Mutating a minibinder against a Eubacteriales histidine phosphatase family protein

The site on this target, a histidine phosphatase family protein from Eubacteriales, mixed tryptophans and leucines with arginines and acidic side chains. The chemical problem for a 63-residue minibinder was to cover the greasy surface without stranding charged groups away from water or a partner.

Target sequence: MKLTKVIFIRHGEADGNIDRVFHGHYNSDLTENGVRQIKLTAERLRDTNIDAIYSSDLKRTYKTAEAIAQGRNMEIITDERLREINGGQWEDVPWDELPNKFPESYGFWLNNPLHVQMPDGESMIEFQNRIYDAVQEKINKHIGKVLCIVTHGTALRVLLCKYHNKSLSDLAEIAWNDNASITVVEYDDKLSPKIVVAGDNGHLGDYSTLAKQSWWRKTDKKGDN

Starting binder: SRELEFIEYVADQEGYDSEEFRRRYEEYAEKGLTDETFDELLRDFFKDNKGAYFFLILVLFAS

Predicted starting complex, target first:
């Protein structure tokens, strides 16, 4: 009996909030640390069988997939449904201006985050559904095989929330997966998921983003604030 | 940081004590703040307002 297996990879560290604007779909590139991380992930997976490689079409995920595909003579199949959440009209707006520019939708987020839809964007529930649907479609195309799917932090978090049978209202109970970390899920003959490992970053060592200060900290000067 | 000032703004708007958030932030920062430990801080501080937590996670971490 051959189980279907998906190896989920969160893209390497990227310059996410350099301009401090809302960027669900913003096409940021990898940092120098991110480039190192994806090489380590590729090395960790070197001897792992992978029958297909999928990625979101954004630069940071595609480059992560390229590192994994190196030496495998495999095409990377992109799917925009694997992108991070679509912020709609909030895209490209400085995030600290959102309460003033969109007071109604900001207020709806604070009061009903699961169902509010940013204008021209998507709700958290719609986001979870599109990630789930994209992943299920790929699993169905590769029954009994091993897939690699490269996606984003919030995308993976909402997917794992569903796999844990938790409501999105309990999303906080699902830990973040480190940049370039490895998550393995096995699916039985009824495609019921079993999470084998989530967020494995043991190969990253000192390059782990979770293990060091984040990009959002200002330059450390002893005695800040 | 601009991020910290914004979190304090959201805290003040939603009836939280932003000075207490700053104090907790500094405690975490002394231990080596990471995305995981920062998520813990946000989750714990805003435990009674999941909307504020989700908004901040979305705008600060979605990249």
């Amino acid at each position: 009996m051959k189980l279907t297996k998906v190896i989920f990879i969160r893209h390497g560290e990227a310059d996410g909030n350099i301009d401090r604007v809302f960027h669900g779909h913003y096409n940021s590139d990898l940092t120098e640390n991110g480039v190192r991380q994806i090489k380590l992930t590729a090395e960790r997976l070197r001897d792992t069988n992978i029958d297909a490689i999928y990625s979101s079409d954004l630069k940071r995920t595609y480059k992560t997939a390229e590192a994994i595909a190196q030496g495998r003579n495999m095409e990377i199949i992109t799917d925009e449904r694997l992108r991070e959440i679509n912020g709609g009209q909030w895209e490209d707006v400085p995030w600290d201006e959102l309460p003033n520019k969109f007071p109604e939708s900001y207020g709806f987020w604070l009061n009903n985050p699961l169902h509010v839809q940013m204008p021209d964007g998507e709700s958290m529930i719609e986001f979870q559904n599109r990630i789930y649907d994209a992943v299920q479609e790929k699993i169905n195309k590769h029954i009994g095989k091993v897939l690699c799917i490269v996606t984003h932090g919030t995308a993976l978090r909402v997917l794992l929330c569903k796999y844990h049978n938790k409501s999105l209202s309990d999303l906080a109970e699902i830990a973040w997966n480190d940049n370039a970390s490895i998550t393995v899920v096995e699916y039985d003959d009824k495609l019921s998921p079993k999470i084998v490992v989530a967020g494995d970053n043991g190969h990253l060592g000192d390059y782990s983003t979770l293990a060091k200060q984040s990009w959002w900290r200002k330059t450390d000067k002893k005695g800040d604030n | 940081s601009r991020e910290l000032e914004f979190i304090e703004y959201v805290a003040d708007q939603e009836g939280y004590d932003s000075e207490e958030f700053r104090r907790r932030y500094e405690e975490y920062a002394e231990k080596g703040l990471t995305d995981e430990t920062f998520d813990e801080l946000l989750r714990d501080f805003f435990k009674d307002n999941k909307g504020a937590y989700f908004f901040l996670i979305l705008v600060l971490f979605a990249s």

All structures and binding changes here were computational predictions, and none was checked by measurement. Every mutation was on the binder, and each round was compared with the working design, the best one up to that point.

In round 1, the F55G variant, predicted recognition of the target was poorer. Binder F55, on helix 4, had rested against target W90, L98 and Y106, and with glycine no reliable binding pose emerged. Removing the ring probably emptied a hydrophobic pocket, and glycine may also have weakened the helix.

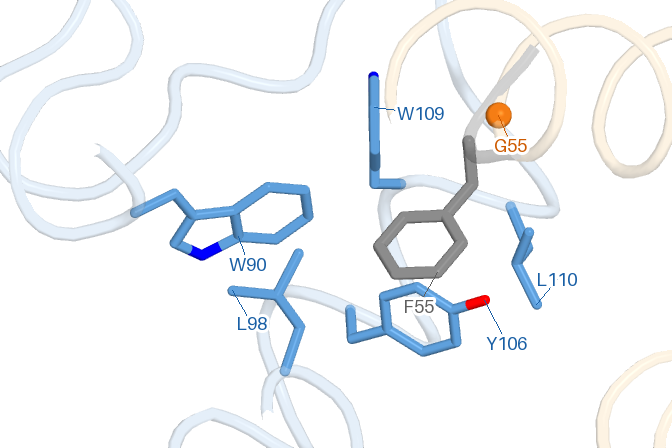
F55G beside target W90, L98 and Y106, with the old side chain gray, the new one orange and target residues blue. These views use one predicted model apiece and draw its polar contacts as dashes; some don't hold up in repeat predictions, and the text doesn't count them.

Round 2 tried F6Y, which was predicted to bind more loosely than the working design. On helix 1, the phenylalanine had touched target W95, D96 and P99. Tyrosine added a hydrogen bond to the W95 backbone but lost P99, so the new bond perhaps failed to repay the altered packing.

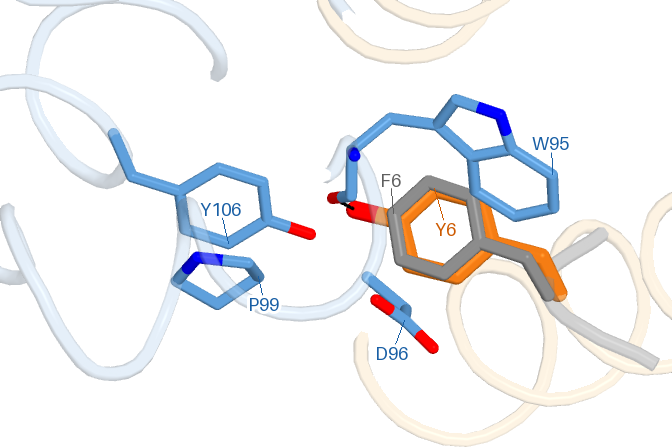
F6Y with target W95, D96, P99 and Y106.

What E26L, L33K, G51S and F55K did in round 3 was sharply reduce predicted binding. Binder L33, in a loop, had lain against target W216 and R217, while binder E26 and G51 only grazed the target. The variant could not be placed with confidence. A charge in the pocket at binder position 55 was a plausible cause, though it was not tested alone.

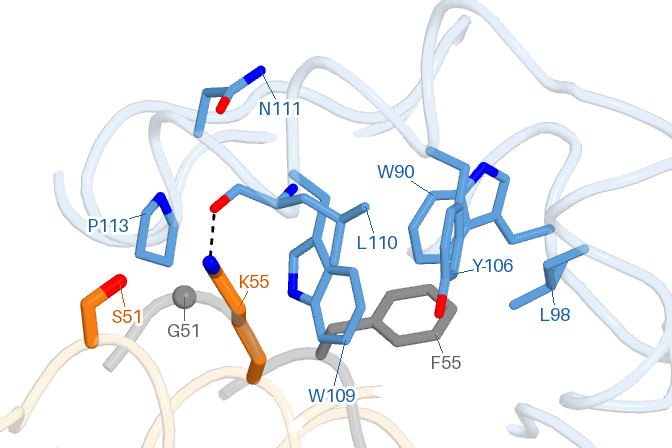
F55K and G51S near target W90, Y106, W109 and P113.

Round 4 put Y9K, D35E, F38L and R43K on the binder: predicted binding went up. On helix 3, E35 traded the aspartate's contact with target L210 for packing and a hydrogen bond with target W215. Binder K43 stayed against target A172 without the arginine's close approach to target R157, while binder positions 9 and 38 let go of target P99 and W216, respectively. Longer reach or less repulsion may have helped, but no mutation could be credited individually. All four were carried forward.

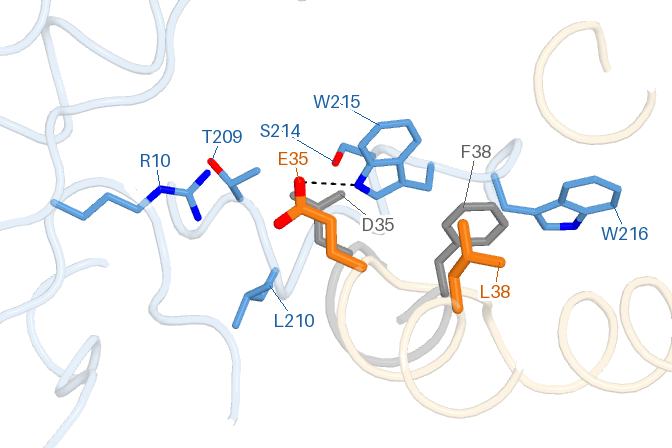
D35E and F38L with target L210, W215 and W216.

In the Q13D, E14Q, Y16L and K50P variant of round 5, modelled recognition was poorer. Binder D13 gained a hydrogen bond to target Y106, whereas proline at binder position 50 gave up a salt bridge to target D170 and a hydrogen bond to the target S169 backbone. Binder positions 14 and 16 made little or no contact either way, and the cause could not be assigned.

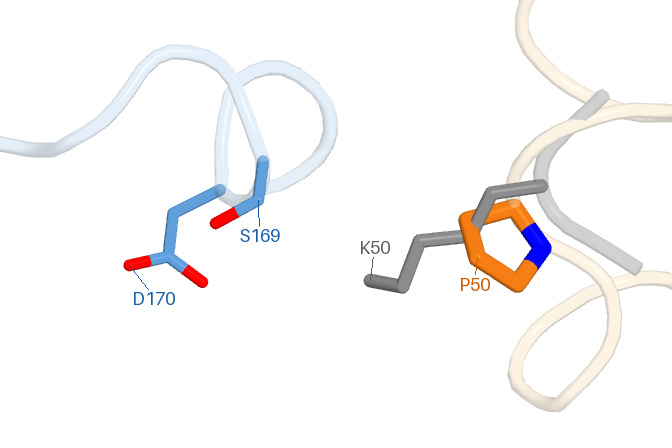
K50P beside target S169 and D170.

Round 6 combined R2Y, N49W, Y53Q and F55L, and the prediction was much looser binding. Binder R2 had leaned on target R20, and binder Y53 had hydrogen-bonded to target R157 and touched target A172. No dependable pose remained to inspect, but losing the rings at positions 53 and 55 of helix 4 was a reasonable suspect.

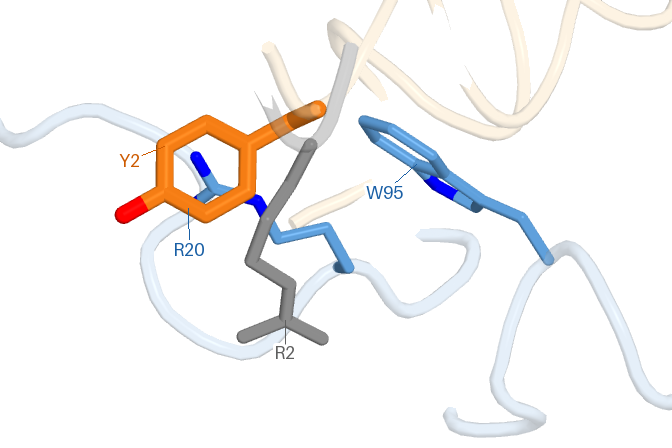
R2Y, overlaid on the earlier design's pose, with target R20 and W95.

The effect of F6M, A29S, G32F and G51N in round 7 was a large drop in expected binding, with no trustworthy pose. Binder F6 had covered target W95 and D96, and binder G51 had sat just within reach of target W109, L110 and P113. There may have been little room for asparagine there, although the other mutations could equally have mattered.

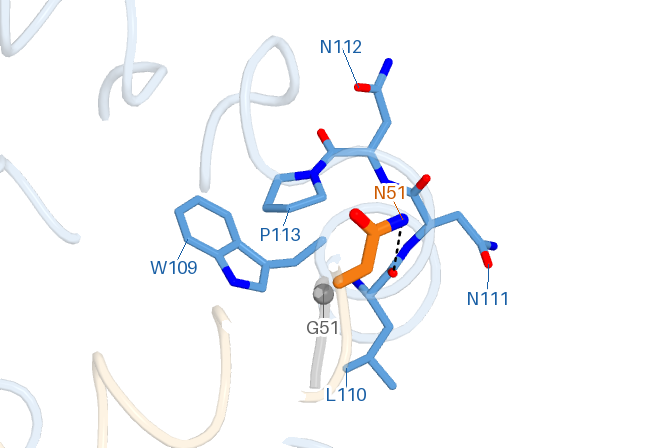
G51N near target W109, L110 and P113.

Round 8 brought E8K, N49H and F54M: computed binding rose. Binder H49, in a loop, settled against target L110, which asparagine had only brushed. On helix 4, M54 kept the phenylalanine's contacts with target W109, P113, L114 and M124 and exchanged L171 for S169, so a flexible hydrophobe appeared to suit that patch. Binder K8 made no lasting contact, and binder S1 picked up a hydrogen bond to target D220. The three mutations joined the working design together.

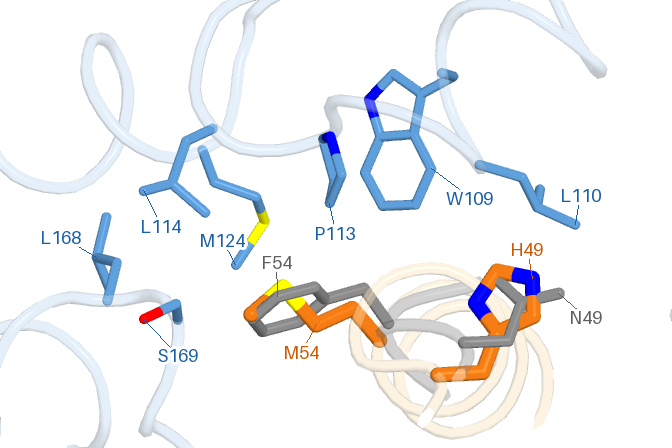
F54M and N49H with target W109, L110, P113, L114 and M124.

With E3Y, L4P and F61A in round 9, predicted recognition was far poorer, and the pose became uncertain. Binder E3 had formed a salt bridge with target R20, and binder F61 had lain against target W176 and W216. The mutations removed that charge and that ring, while proline risked distorting helix 1.

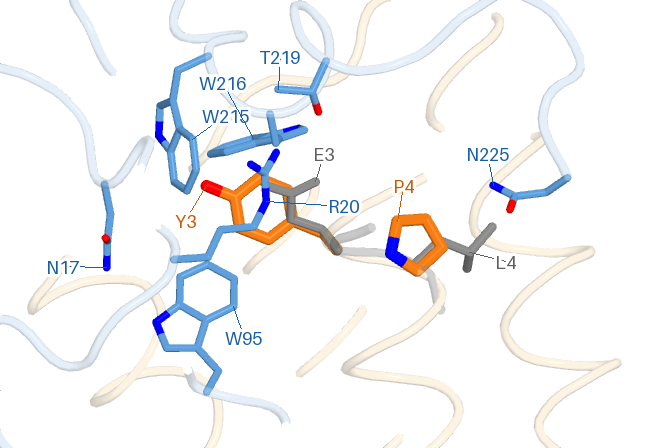
E3Y and L4P, overlaid on the earlier design's pose, near target R20, W95, W216 and N225.

Round 10 tested L58Y alone, and it was predicted to be much looser. This helix 4 leucine had nestled against target I85 and W109. Tyrosine kept both and also reached target F22, M118 and M124. Touching more residues did not mean fitting better: the ring may have crowded the pocket or buried its hydroxyl without a partner.

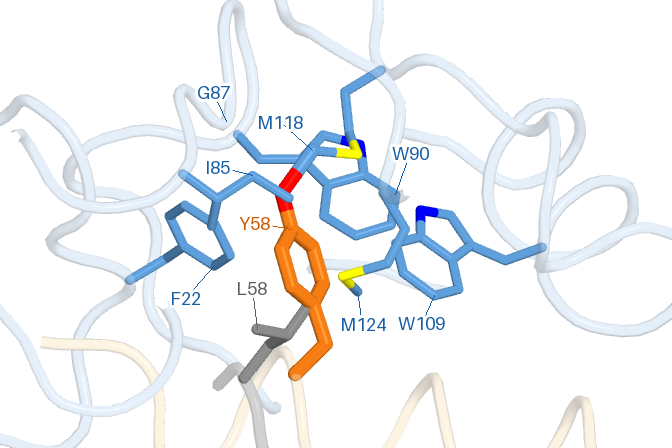
L58Y among target F22, I85, W109, M118 and M124.

What Q13K, E14K, K43R and A52I did in round 11 was cut modelled binding severely. On helix 1, the lysines lost a hydrogen bond to target Y106 and most of the contact with target L110. Binder R43 remained near the like charge of target R157 but lacked the hydrogen bond that lysine had by then made to the target A172 backbone. Binder I52 only skimmed the surface, as alanine had. Several losses probably added up.

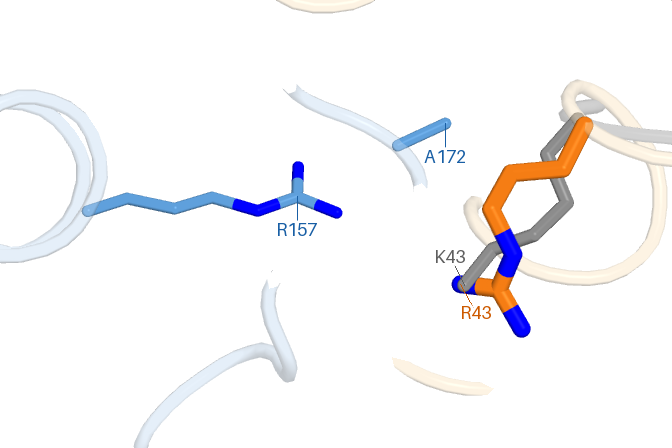
K43R with target R157 and A172.

Round 12 placed K50P alone on the binder: predicted binding went up. The salt bridge to target D170 disappeared, so local contacts did not explain the gain. Elsewhere, binder L33 gained packing and a backbone hydrogen bond with target W215, and binder R2 paired with target D96. Proline may have steadied the start of helix 4 and adjusted how the binder sat. It was kept, despite having been part of a losing set in round 5.

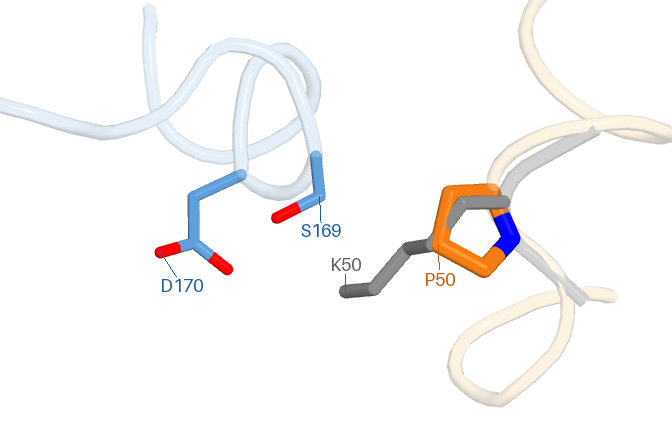
K50P next to target S169 and D170.

In round 13's L38M, Y53R, F55L and A62G variant, computed recognition was far poorer. Binder R53 lost the tyrosine's hydrogen bond to target R157, and binder L55 no longer reached target W90 or L98. Binder M38 still touched target W215, and the binder G62 backbone bonded to target R10 and N17, but the whole pose moved. As in round 6, positions 53 and 55 changed together, leaving their shares unresolved.

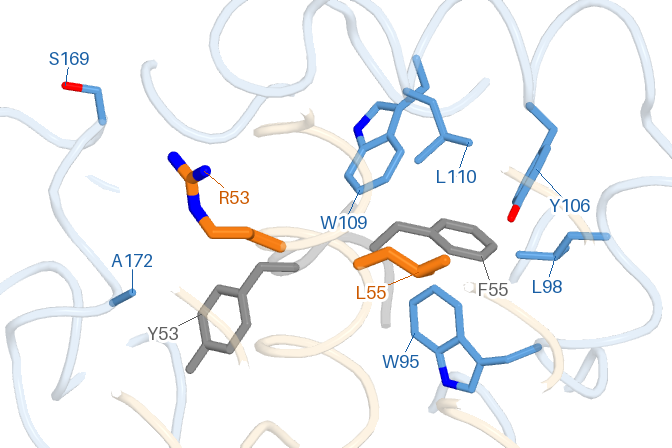
F55L and Y53R with target L98, Y106, W109, S169 and A172.

Round 14 tried Y16L, which came out much looser in the prediction. Neither side chain at this loop position held a target contact, so direct contacts offered no explanation. Binder L33 and T34 lost their hydrogen bonds to target W215 and L210, suggesting that the tyrosine supported the binder's own shape. This mutation might also have accounted for round 5.

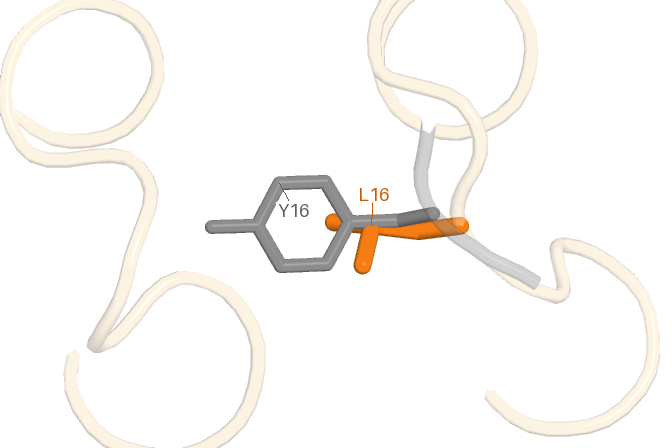
Y16L, with no target residue close enough to draw.

Together, R2H, L33V, E36L and Y53I in round 15 greatly reduced expected binding. Binder H2 lost the salt bridge to target D96, binder V33 and L36 lost backbone hydrogen bonds to target W215 and L210, and binder I53 could not hydrogen-bond to target R157. The binder shifted, plausibly because several anchors went at once.

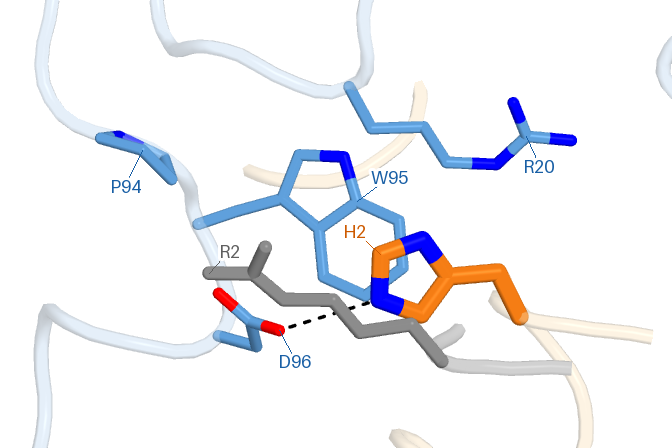
R2H near target R20, P94, W95 and D96.

Round 16 put Q13D, E14Q, E27K and I57V on the binder: predicted binding stayed about flat. Binder D13 still hydrogen-bonded to target Y106, binder Q14 and V57 still touched target L110 and W176, respectively, and binder position 27 stayed off the interface. Preserving those contacts probably explained the tolerance. The working design was left unchanged.

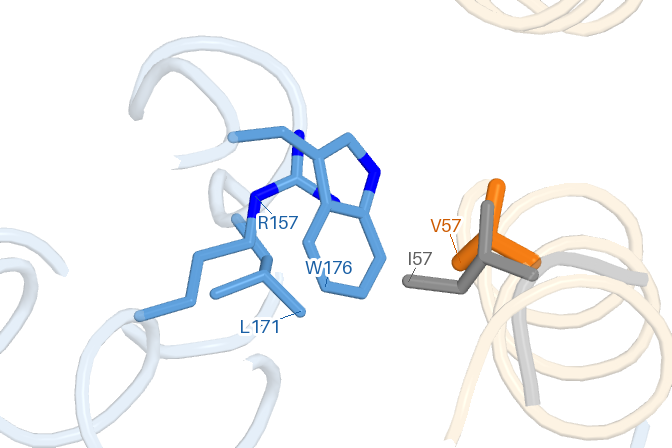
I57V with target R157, L171 and W176.

The best design overall came from round 12 and carried E8K, Y9K, D35E, F38L, R43K, N49H, K50P and F54M. It was predicted to bind far better than the start, with a confidently modelled interface.

Final binder: SRELEFIKKVADQEGYDSEEFRRRYEEYAEKGLTEETLDELLKDFFKDHPGAYMFLILVLFAS

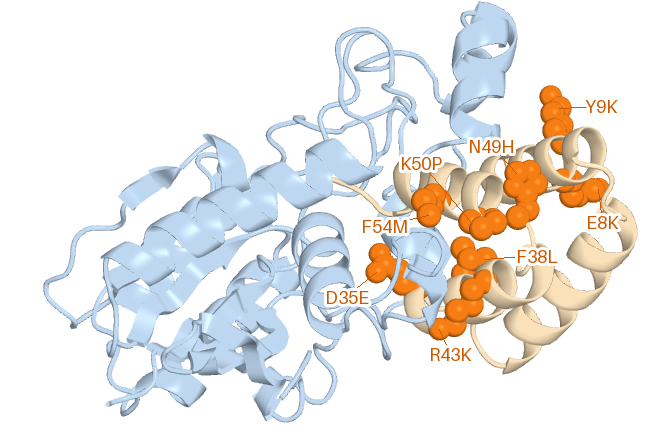
The final complex, with the target pale blue, the binder pale orange and side chains that differ from the start as orange spheres.

For this target, the predictions favored a hydrophobic face on binder helix 4: phenylalanine at 55 against target W90, L98 and Y106, leucine at 58 against target I85 and W109, and methionine at 54 near target P113. Binder F6 was preferred to tyrosine beside target W95. Around that core, the favored design paired binder D39 and Y53 with target R157, binder E3 with target R20, and a hydrogen-bonding side chain at 13 with target Y106. Binder residues 33 to 36 held the target stretch from L210 to K218, and binder F61 covered target W176 and W215, although these surrounding contacts were never tested singly.

The predictions also favored proline at binder position 50 and tyrosine at 16, despite their minimal target contact. They argued against stripping the ring from 55 or putting tyrosine at 6 or 58 and, less certainly because the mutations came in groups, against replacing Y53, enlarging G51 or placing lysines at 13 and 14.